Mutating a helical minibinder against a NifU C-terminal domain protein

The target is a NIF system FeS cluster assembly NifU C-terminal domain-containing protein from the Terrabacteria group. The sequence used may represent a single domain of it.

Target sequence: MLLGMFEEPRIHRVEVSFVGTPPARRVERASGVSEVVIEGSTLRCLVCGSFQPFIEALGGHEVVDLTSVPVLSPARRTSPPVPRSGGDDDT

The binder is a helical miniprotein of 94 residues.

Starting sequence: MSRKEFKEYAMRKVDYFLDILEEFMEEAPDDEELVREFKTLYRLLKGLRAKIERMDDSEDGERYEKRIESQMDFLEDIFEEFREMIEEKAEEER

Modelled complex:
């Protein structure tokens, strides 16, 4: 039972700056969150799938700044249907 | 789109989301988890709004604008997940 099989996983690298201590443990326990790193008042992690568990984990904490970037942003390459590197001449 | 046009657009969009969230919070759903999520998103949108208000016309503002746009896209995705969840609950009760 792989919960992500029916949804294309969206993975974002998220960086959150807090007023005070980041809620590292709650964020680590949130569904879809991984690779949590704390640097002072800044928390960085990966969020896969829905953002709702991650947003809930921030509850009760004051956030100064929130940024995200897609991790699986395609470089604008049209090769995913190509098995290796050969065969697609219209790129 | 000029930086001033982007600022006006961004402010209007964030204010739209804030208005909708305020209506949801006034209805105070029975789900404590959902209420906490509404409050968290509300704070994030207000923080974004403050950043948009501070956007200036400097040449460094282009990088600032792209960060604002990325944050808006992120929060918009979250907001749409909330809206879909509320609509699904309303349809199930019919």
């Amino acid at each position: 039972m792989l919960l992500g099989m029916f949804e294309e996983p969206r993975i974002h690298r998220v960086e959150v700056s807090f007023v005070g201590t980041p809620p590292a443990r709650r964020v680590e326990r949130a569904s879809g969150v991984s690779e949590v790193v704390i640097e002072g008042s800044t928390l960085r992690c990966l969020v896969c799938g829905s953002f709702q568990p991650f947003i809930e984990a921030l509850g009760g904490h004051e956030v100064v700044d929130l940024t995200s970037v897609p991790v699986l942003s395609p470089a604008r390459r049209t090769s995913p249907p190509v098995p290796r590197s050969g065969g697609d001449d219209d790129t | 789109m000029s930086r001033k046009e982007f600022k006006e657009y961004a402010m209007r969009k964030v204010d739209y989301f804030l208005d909708i969230l305020e209506e949801f919070m006034e209805e105070a759903p029975d789900d404590e988890e959902l209420v906490r999520e509404f409050k968290t998103l509300y704070r994030l949108l207000k923080g974004l709004r403050a950043k948009i208000e501070r956007m200036d016309d400097s040449e460094d503002g282009e990088r600032y604008e792209k960060r604002i746009e990325s944050q808006m896209d992120f929060l918009e995705d979250i907001f749409e997940e909330f809206r879909e969840m509320i609509e699904e609950k309303a349809e199930e009760e019919r």

The site on the target includes a helix bearing F51, Q52, F54, I55, E56 and L58, strand residues H12, V14 and the stretch from V64 to P70, and loop residues such as R10, S50 and V63. It thus offers hydrophobic side chains, charges and backbone groups.

All structures and binding effects described here are inferred by computation, not observed in experiments. Each step mutates the best binder so far, called the incumbent, and is compared with it. The first incumbent is the starting design, which has no reliable modelled position on the target.

1. F74H/M85H, both in helix 3, is computed to be unfavorable. Histidine replaces hydrophobic side chains with a more polar ring, which may leave less surface suited to burial. However, the binder cannot be placed reliably before or after the change, so contacts offer no explanation and neither mutation can be singled out. The starting design remains the incumbent.

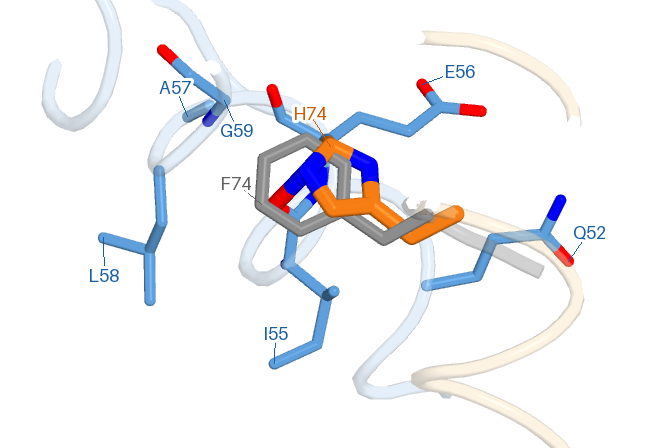
Binder F74H near target I55, E56 and L58, with the old binder laid onto the new pose, the old side chain in gray, the new one in orange and target residues in blue. Throughout, dashed lines are the polar contacts of just the one model drawn; the description keeps to bonds found in a majority of the models.

2. G47V/D73Q is predicted to bind better and becomes the incumbent. The binder now has a defined pose, in which V47 on helix 2 rests against target V64 and D65. Glycine has no side chain to offer that strand, so the added nonpolar bulk is a plausible source of the gain. Q73 on helix 3 makes no consistent contact at this stage, but it removes a negative charge and may also contribute.

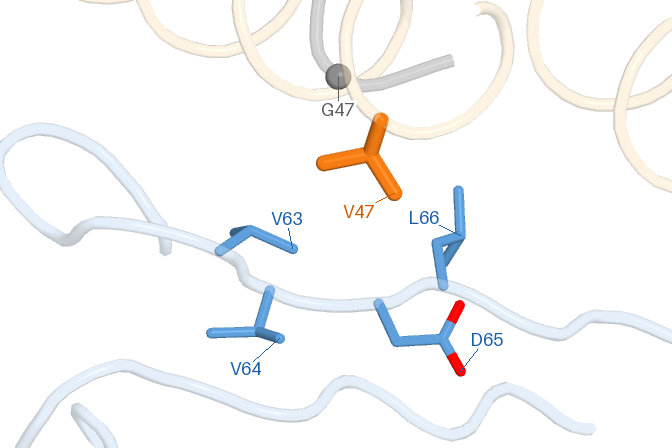
Binder G47V with target V63, V64, D65 and L66.

3. Q71S/E88R, in helix 3, scores above the incumbent and is carried forward. Binder Q71 lies against target T67 and hydrogen-bonds to the backbone of target L66, whereas the shorter S71 bonds to the backbone of target S68. Binder V47 also gains contact with target V63. A small polar residue may let the helix settle more comfortably beside the strand. Position 88 has no lasting contact as either residue, though an effect of its charge reversal cannot be excluded.

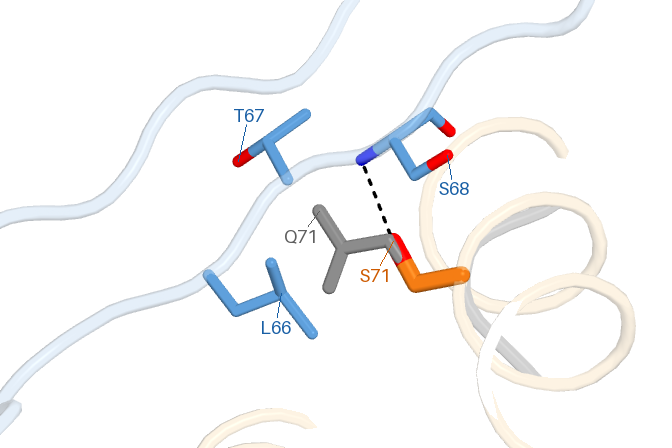
Binder Q71S with target L66, T67 and S68, the old binder laid onto the new pose.

4. With L44N, in helix 2, the modelled interaction gets much weaker. Binder L44 fits against target V63 and L66, and with asparagine in its place the pose is no longer reliable. The likely reason is that an amide sheds water at a cost and finds no compensating partner among these hydrocarbon side chains. Leucine is retained.

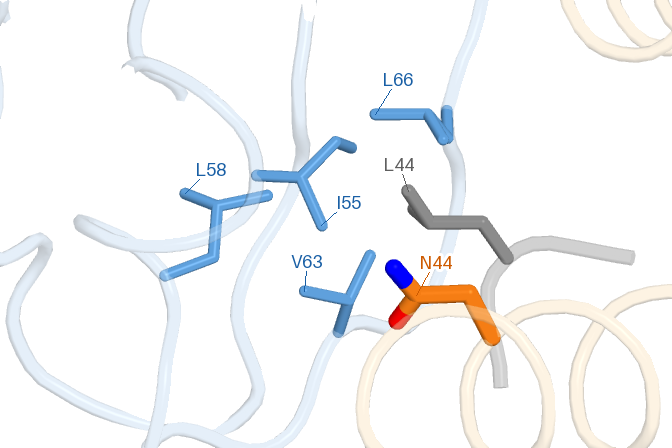
Binder L44N with target I55, L58, V63 and L66.

5. D77V, in helix 3, is computed to be strongly unfavorable. Binder D77 forms a salt bridge with target R10 and sits against target F51. Valine could in principle touch the aromatic ring, but it cannot pair with arginine, and the binder loses its defined position. This single mutation suggests that the carboxylate helps to anchor the helix. The incumbent stands.

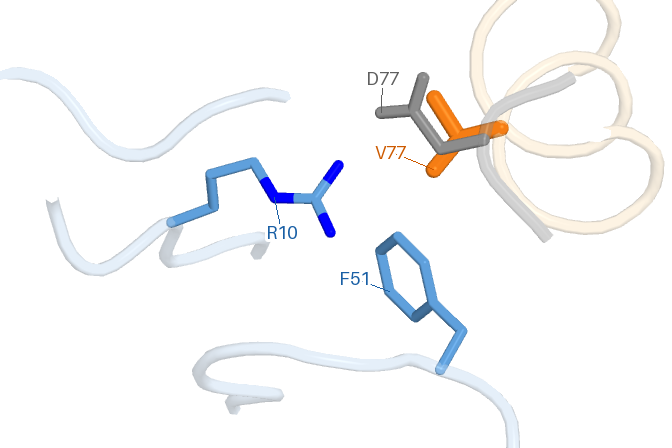
Binder D77V with target R10 and F51.

6. T40S/M72L scores far below the incumbent and is discarded. T40, on binder helix 2, contacts target I55 and L58, while M72 on helix 3 has no regular partner on the target. The mutant has no dependable pose. Serine lacks the methyl group of threonine, which may be needed against this hydrophobic patch, but M72L could also disturb the binder's own fold.

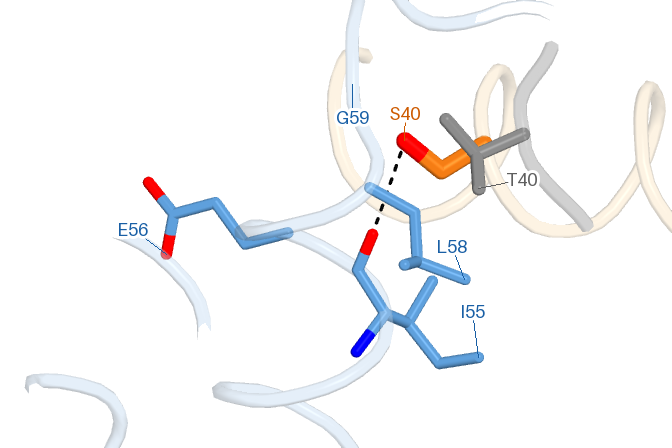
Binder T40S with target I55, E56, L58 and G59.

7. R67L/D77P, both in helix 3, is predicted to bind far worse. Binder R67 leans on target T67, and binder D77 pairs with target R10. After the mutations, no reliable pose remains. Proline removes the charge, as valine does in step 5, and also tends to break a helix. That could account for the result, so little can be concluded about R67L. Neither mutation is kept.

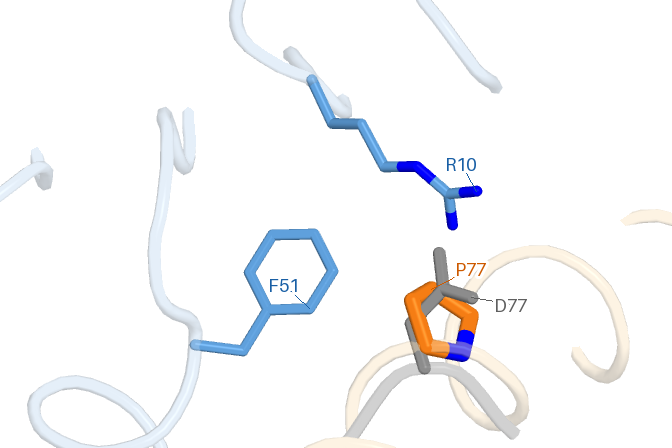
Binder D77P with target R10 and F51.

8. E81R/F82A, in helix 3, is inferior by the score. Binder E81 hydrogen-bonds to target S50 and to the backbone of target F51 and Q52, at the start of the target helix, where exposed amide groups generally welcome a carboxylate. R81 instead touches and hydrogen-bonds to target Q52. Meanwhile, A82 loses the contacts that F82 makes with target Q52 and I55. Helix 2 contacts also shift, with binder L44 gaining target I55 and binder T40 losing it. Either mutation could be responsible, and both are dropped.

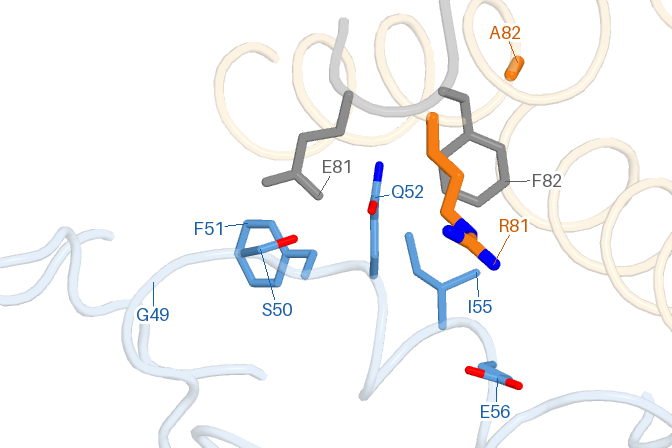
Binder E81R/F82A with target S50, F51, Q52 and I55.

9. E62P, in helix 3, scores about level with the incumbent. Neither side chain at this binder position engages the target, and the only contact lost is the packing of binder K51 against target D65. Proline seems tolerable here, perhaps because the position is early in the helix and away from the interface. The incumbent is unchanged.

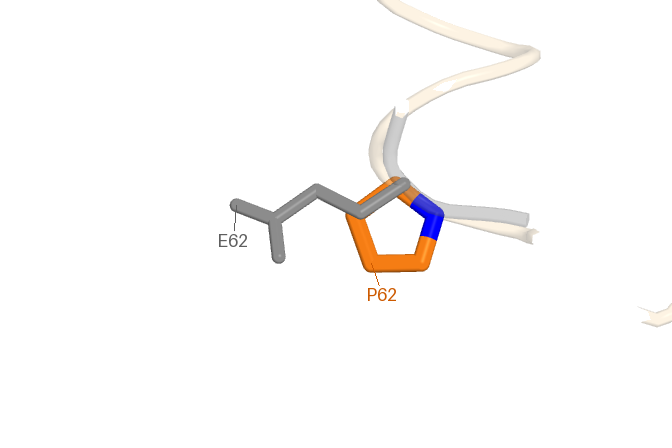
Binder E62P, with no target residue near enough to be drawn.

10. With A90E, near the end of helix 3, the modelled interaction stays much the same. Neither alanine nor glutamate makes a persistent contact with the target, so the added charge appears to have nothing to attract or repel. The mutation is not adopted.

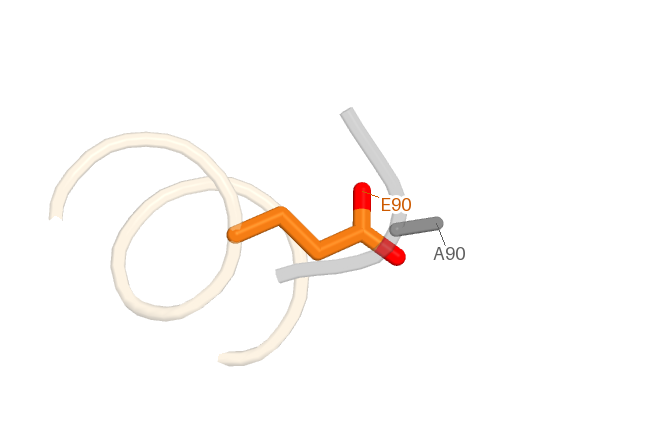
Binder A90E, with the old binder laid onto the new pose and no target residue within drawing range.

11. E33Y/K51H, both in helix 2, is predicted to bind worse. Y33 removes a potentially repulsive approach between binder E33 and target E56, but makes no stable contact itself. Binder K51 forms a salt bridge with target D65 and hydrogen-bonds to target T67 and the backbone of target L66. The shorter, mostly neutral H51 only grazes target D65 and L66. Losing the lysine's network probably outweighs both the charge relief and a new contact between binder V47 and target L66. The incumbent stays.

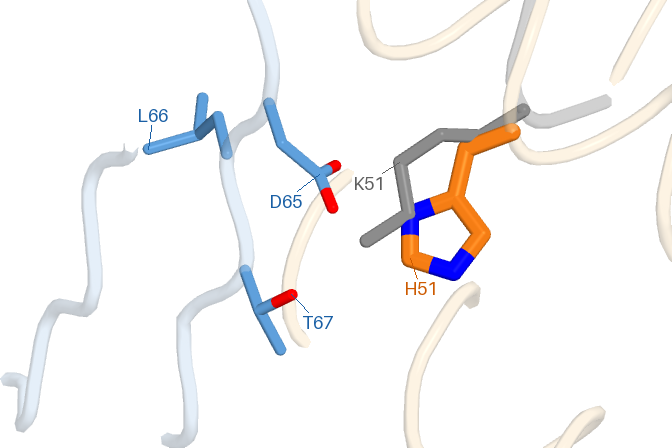
Binder K51H with target D65, L66 and T67.

12. S70G, in helix 3, is superior by the score and becomes the incumbent. Binder S70 only brushes target S68, V69 and P70, and G70 likewise has little contact, with target S68 and P70. The notable difference lies next door, where the backbone of binder S71 gains a hydrogen bond to the backbone of target S68. Removing the side chain may let the main chains approach more closely, enough to offset glycine's usual cost in a helix.

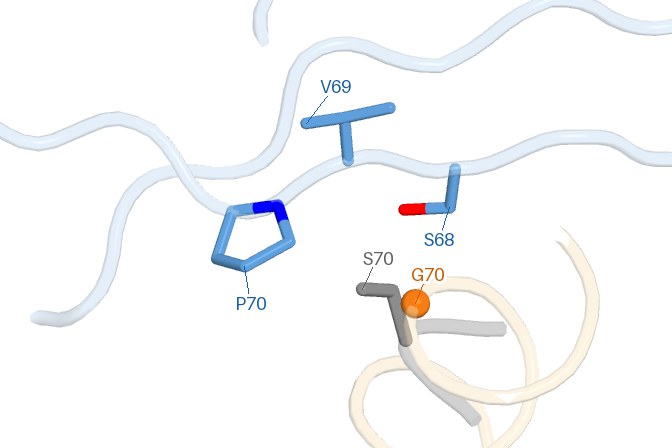
Binder S70G with target S68, V69 and P70.

13. E81M/F82L, in helix 3, scores below the incumbent. Binder M81 still lies against target S50 and F51, but lacks the glutamate's hydrogen bonds to target S50 and the backbone of target F51 and Q52. Binder L82 scarcely reaches target Q52, whereas F82 contacts both that residue and target I55. A new contact between binder E37 and target I55 does not appear to compensate. As in step 8, the hydrogen bonds and the ring are lost together, so their contributions cannot be separated. The original pair is kept.

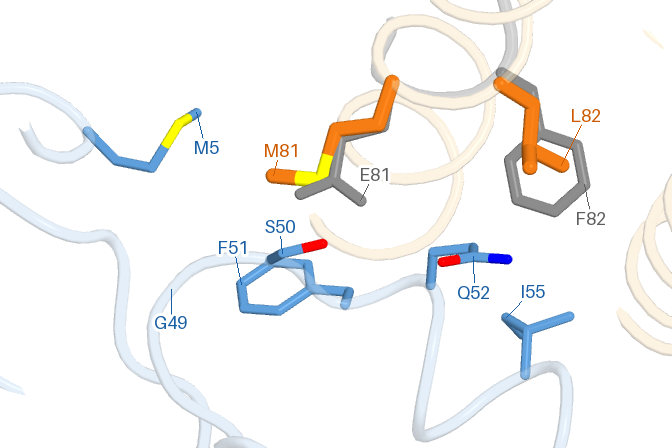
Binder E81M/F82L with target S50, F51, Q52 and I55.

14. L75F, in helix 3, is computed to be favorable and is carried forward. Its own contacts do not explain this, since binder L75 touches target L66 and F75 has no sustained contact with the target. Elsewhere, binder L41 gains contact with target I55, and binder E80 forms a salt bridge with target R10. Hydrogen bonds are lost from binder K51 to the target L66 backbone and from binder E81 to target S50. The larger ring may act indirectly, by adjusting how the binder's helices fit together.

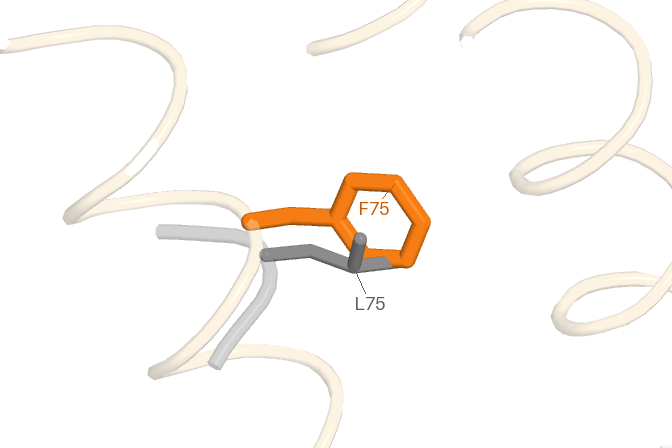
Binder L75F, with the old binder laid onto the new pose and no target residue close enough to show.

15. With R43Q/R67M, the modelled interaction gets weaker. On helix 2, binder R43 barely meets target H61 and E62, whereas Q43 contacts target E62 and V63 and hydrogen-bonds to the backbone of target H61 and V63. On helix 3, binder M67 preserves the arginine's contact with target T67, but binder S71 loses its hydrogen bond to the target L66 backbone. The contacts alone do not readily explain the decline. One possibility is the removal of positive charge near acidic target residues such as E62 and D65. Both arginines are retained.

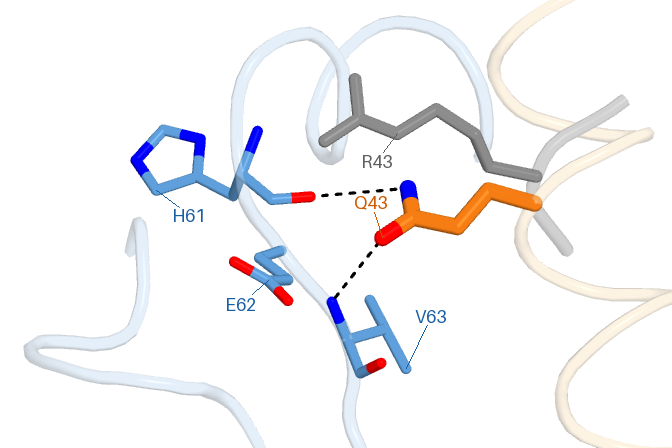
Binder R43Q with target H61, E62 and V63.

16. M1P/L44V is predicted to bind much worse and is set aside. Position 1, in the binder's terminal loop, has no steady contact either way. On helix 2, L44 spans target L58, V63 and L66, but the shorter V44 reaches only target V63. Binder V47, K51 and F74 lose interactions with target D65, T67 and H12, respectively, although binder R67 gains salt bridges with target E15 and D65, and binder F74 picks up target I55. Taken with step 4, this points to L44V as the likelier cause and suggests that the position needs leucine's reach as well as its hydrophobicity.

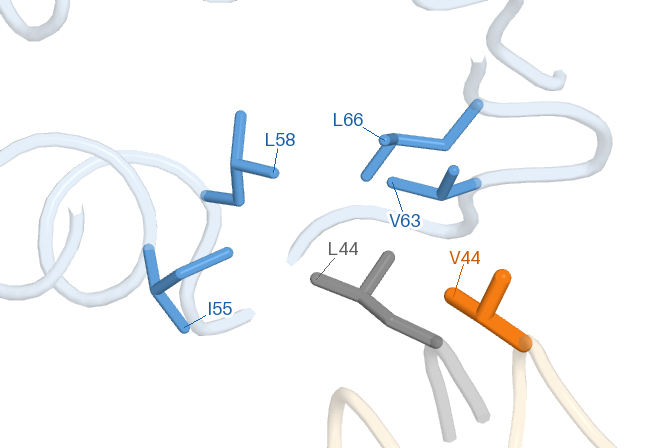
Binder L44V with target I55, L58, V63 and L66.

The best design overall is the incumbent from step 14, which carries G47V/S70G/Q71S/D73Q/L75F/E88R. It is predicted to bind far better than the starting design, and its interface is modelled with confidence.

Final sequence: MSRKEFKEYAMRKVDYFLDILEEFMEEAPDDEELVREFKTLYRLLKVLRAKIERMDDSEDGERYEKRIEGSMQFFEDIFEEFREMIERKAEEER

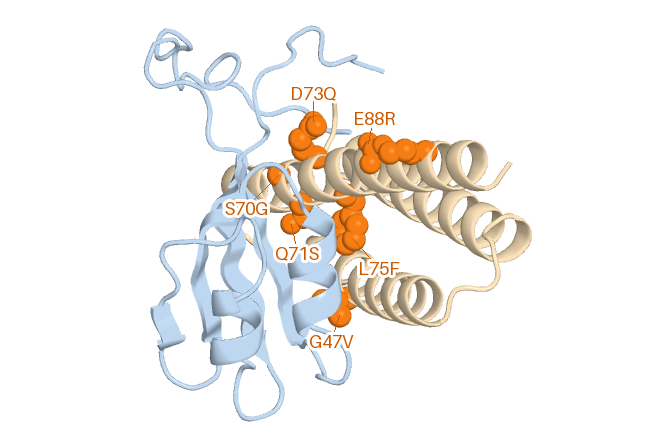
The whole final complex, with the target in pale blue, the binder in pale orange and side chains that differ from the start as orange spheres.

The predictions favor a binder that covers the target's hydrophobic surface with helices 2 and 3. On helix 2, L44 fills the space among target L58, V63 and L66, supported by T40 and L41 against target I55 and by V47 beside target D65. On helix 3, the ring of F74 contacts target H12, V14, F51, F54, L66 and S68, while I78 covers target F51 and I55. These last roles rest on the modelled structure, as no step isolates them.

Around this core, the predictions favor matched polar groups. Binder D77 and E80 pair with target R10, binder K51 pairs with target D65, and binder E81 accepts hydrogen bonds at the start of the target helix, with binder F82 against target Q52. Small residues at binder positions 70 and 71 appear to suit the target's strand, and phenylalanine at position 75 seems to help indirectly.

The predictions argue most strongly against a polar or shorter side chain at binder position 44 and against replacing the acid at position 77. Because the other unfavorable mutations come in pairs, there is more tentative reason to preserve binder T40, K51, E81, F82 and the arginines at 43 and 67. The mutations tried at positions 62 and 90, away from the interface, make little computed difference.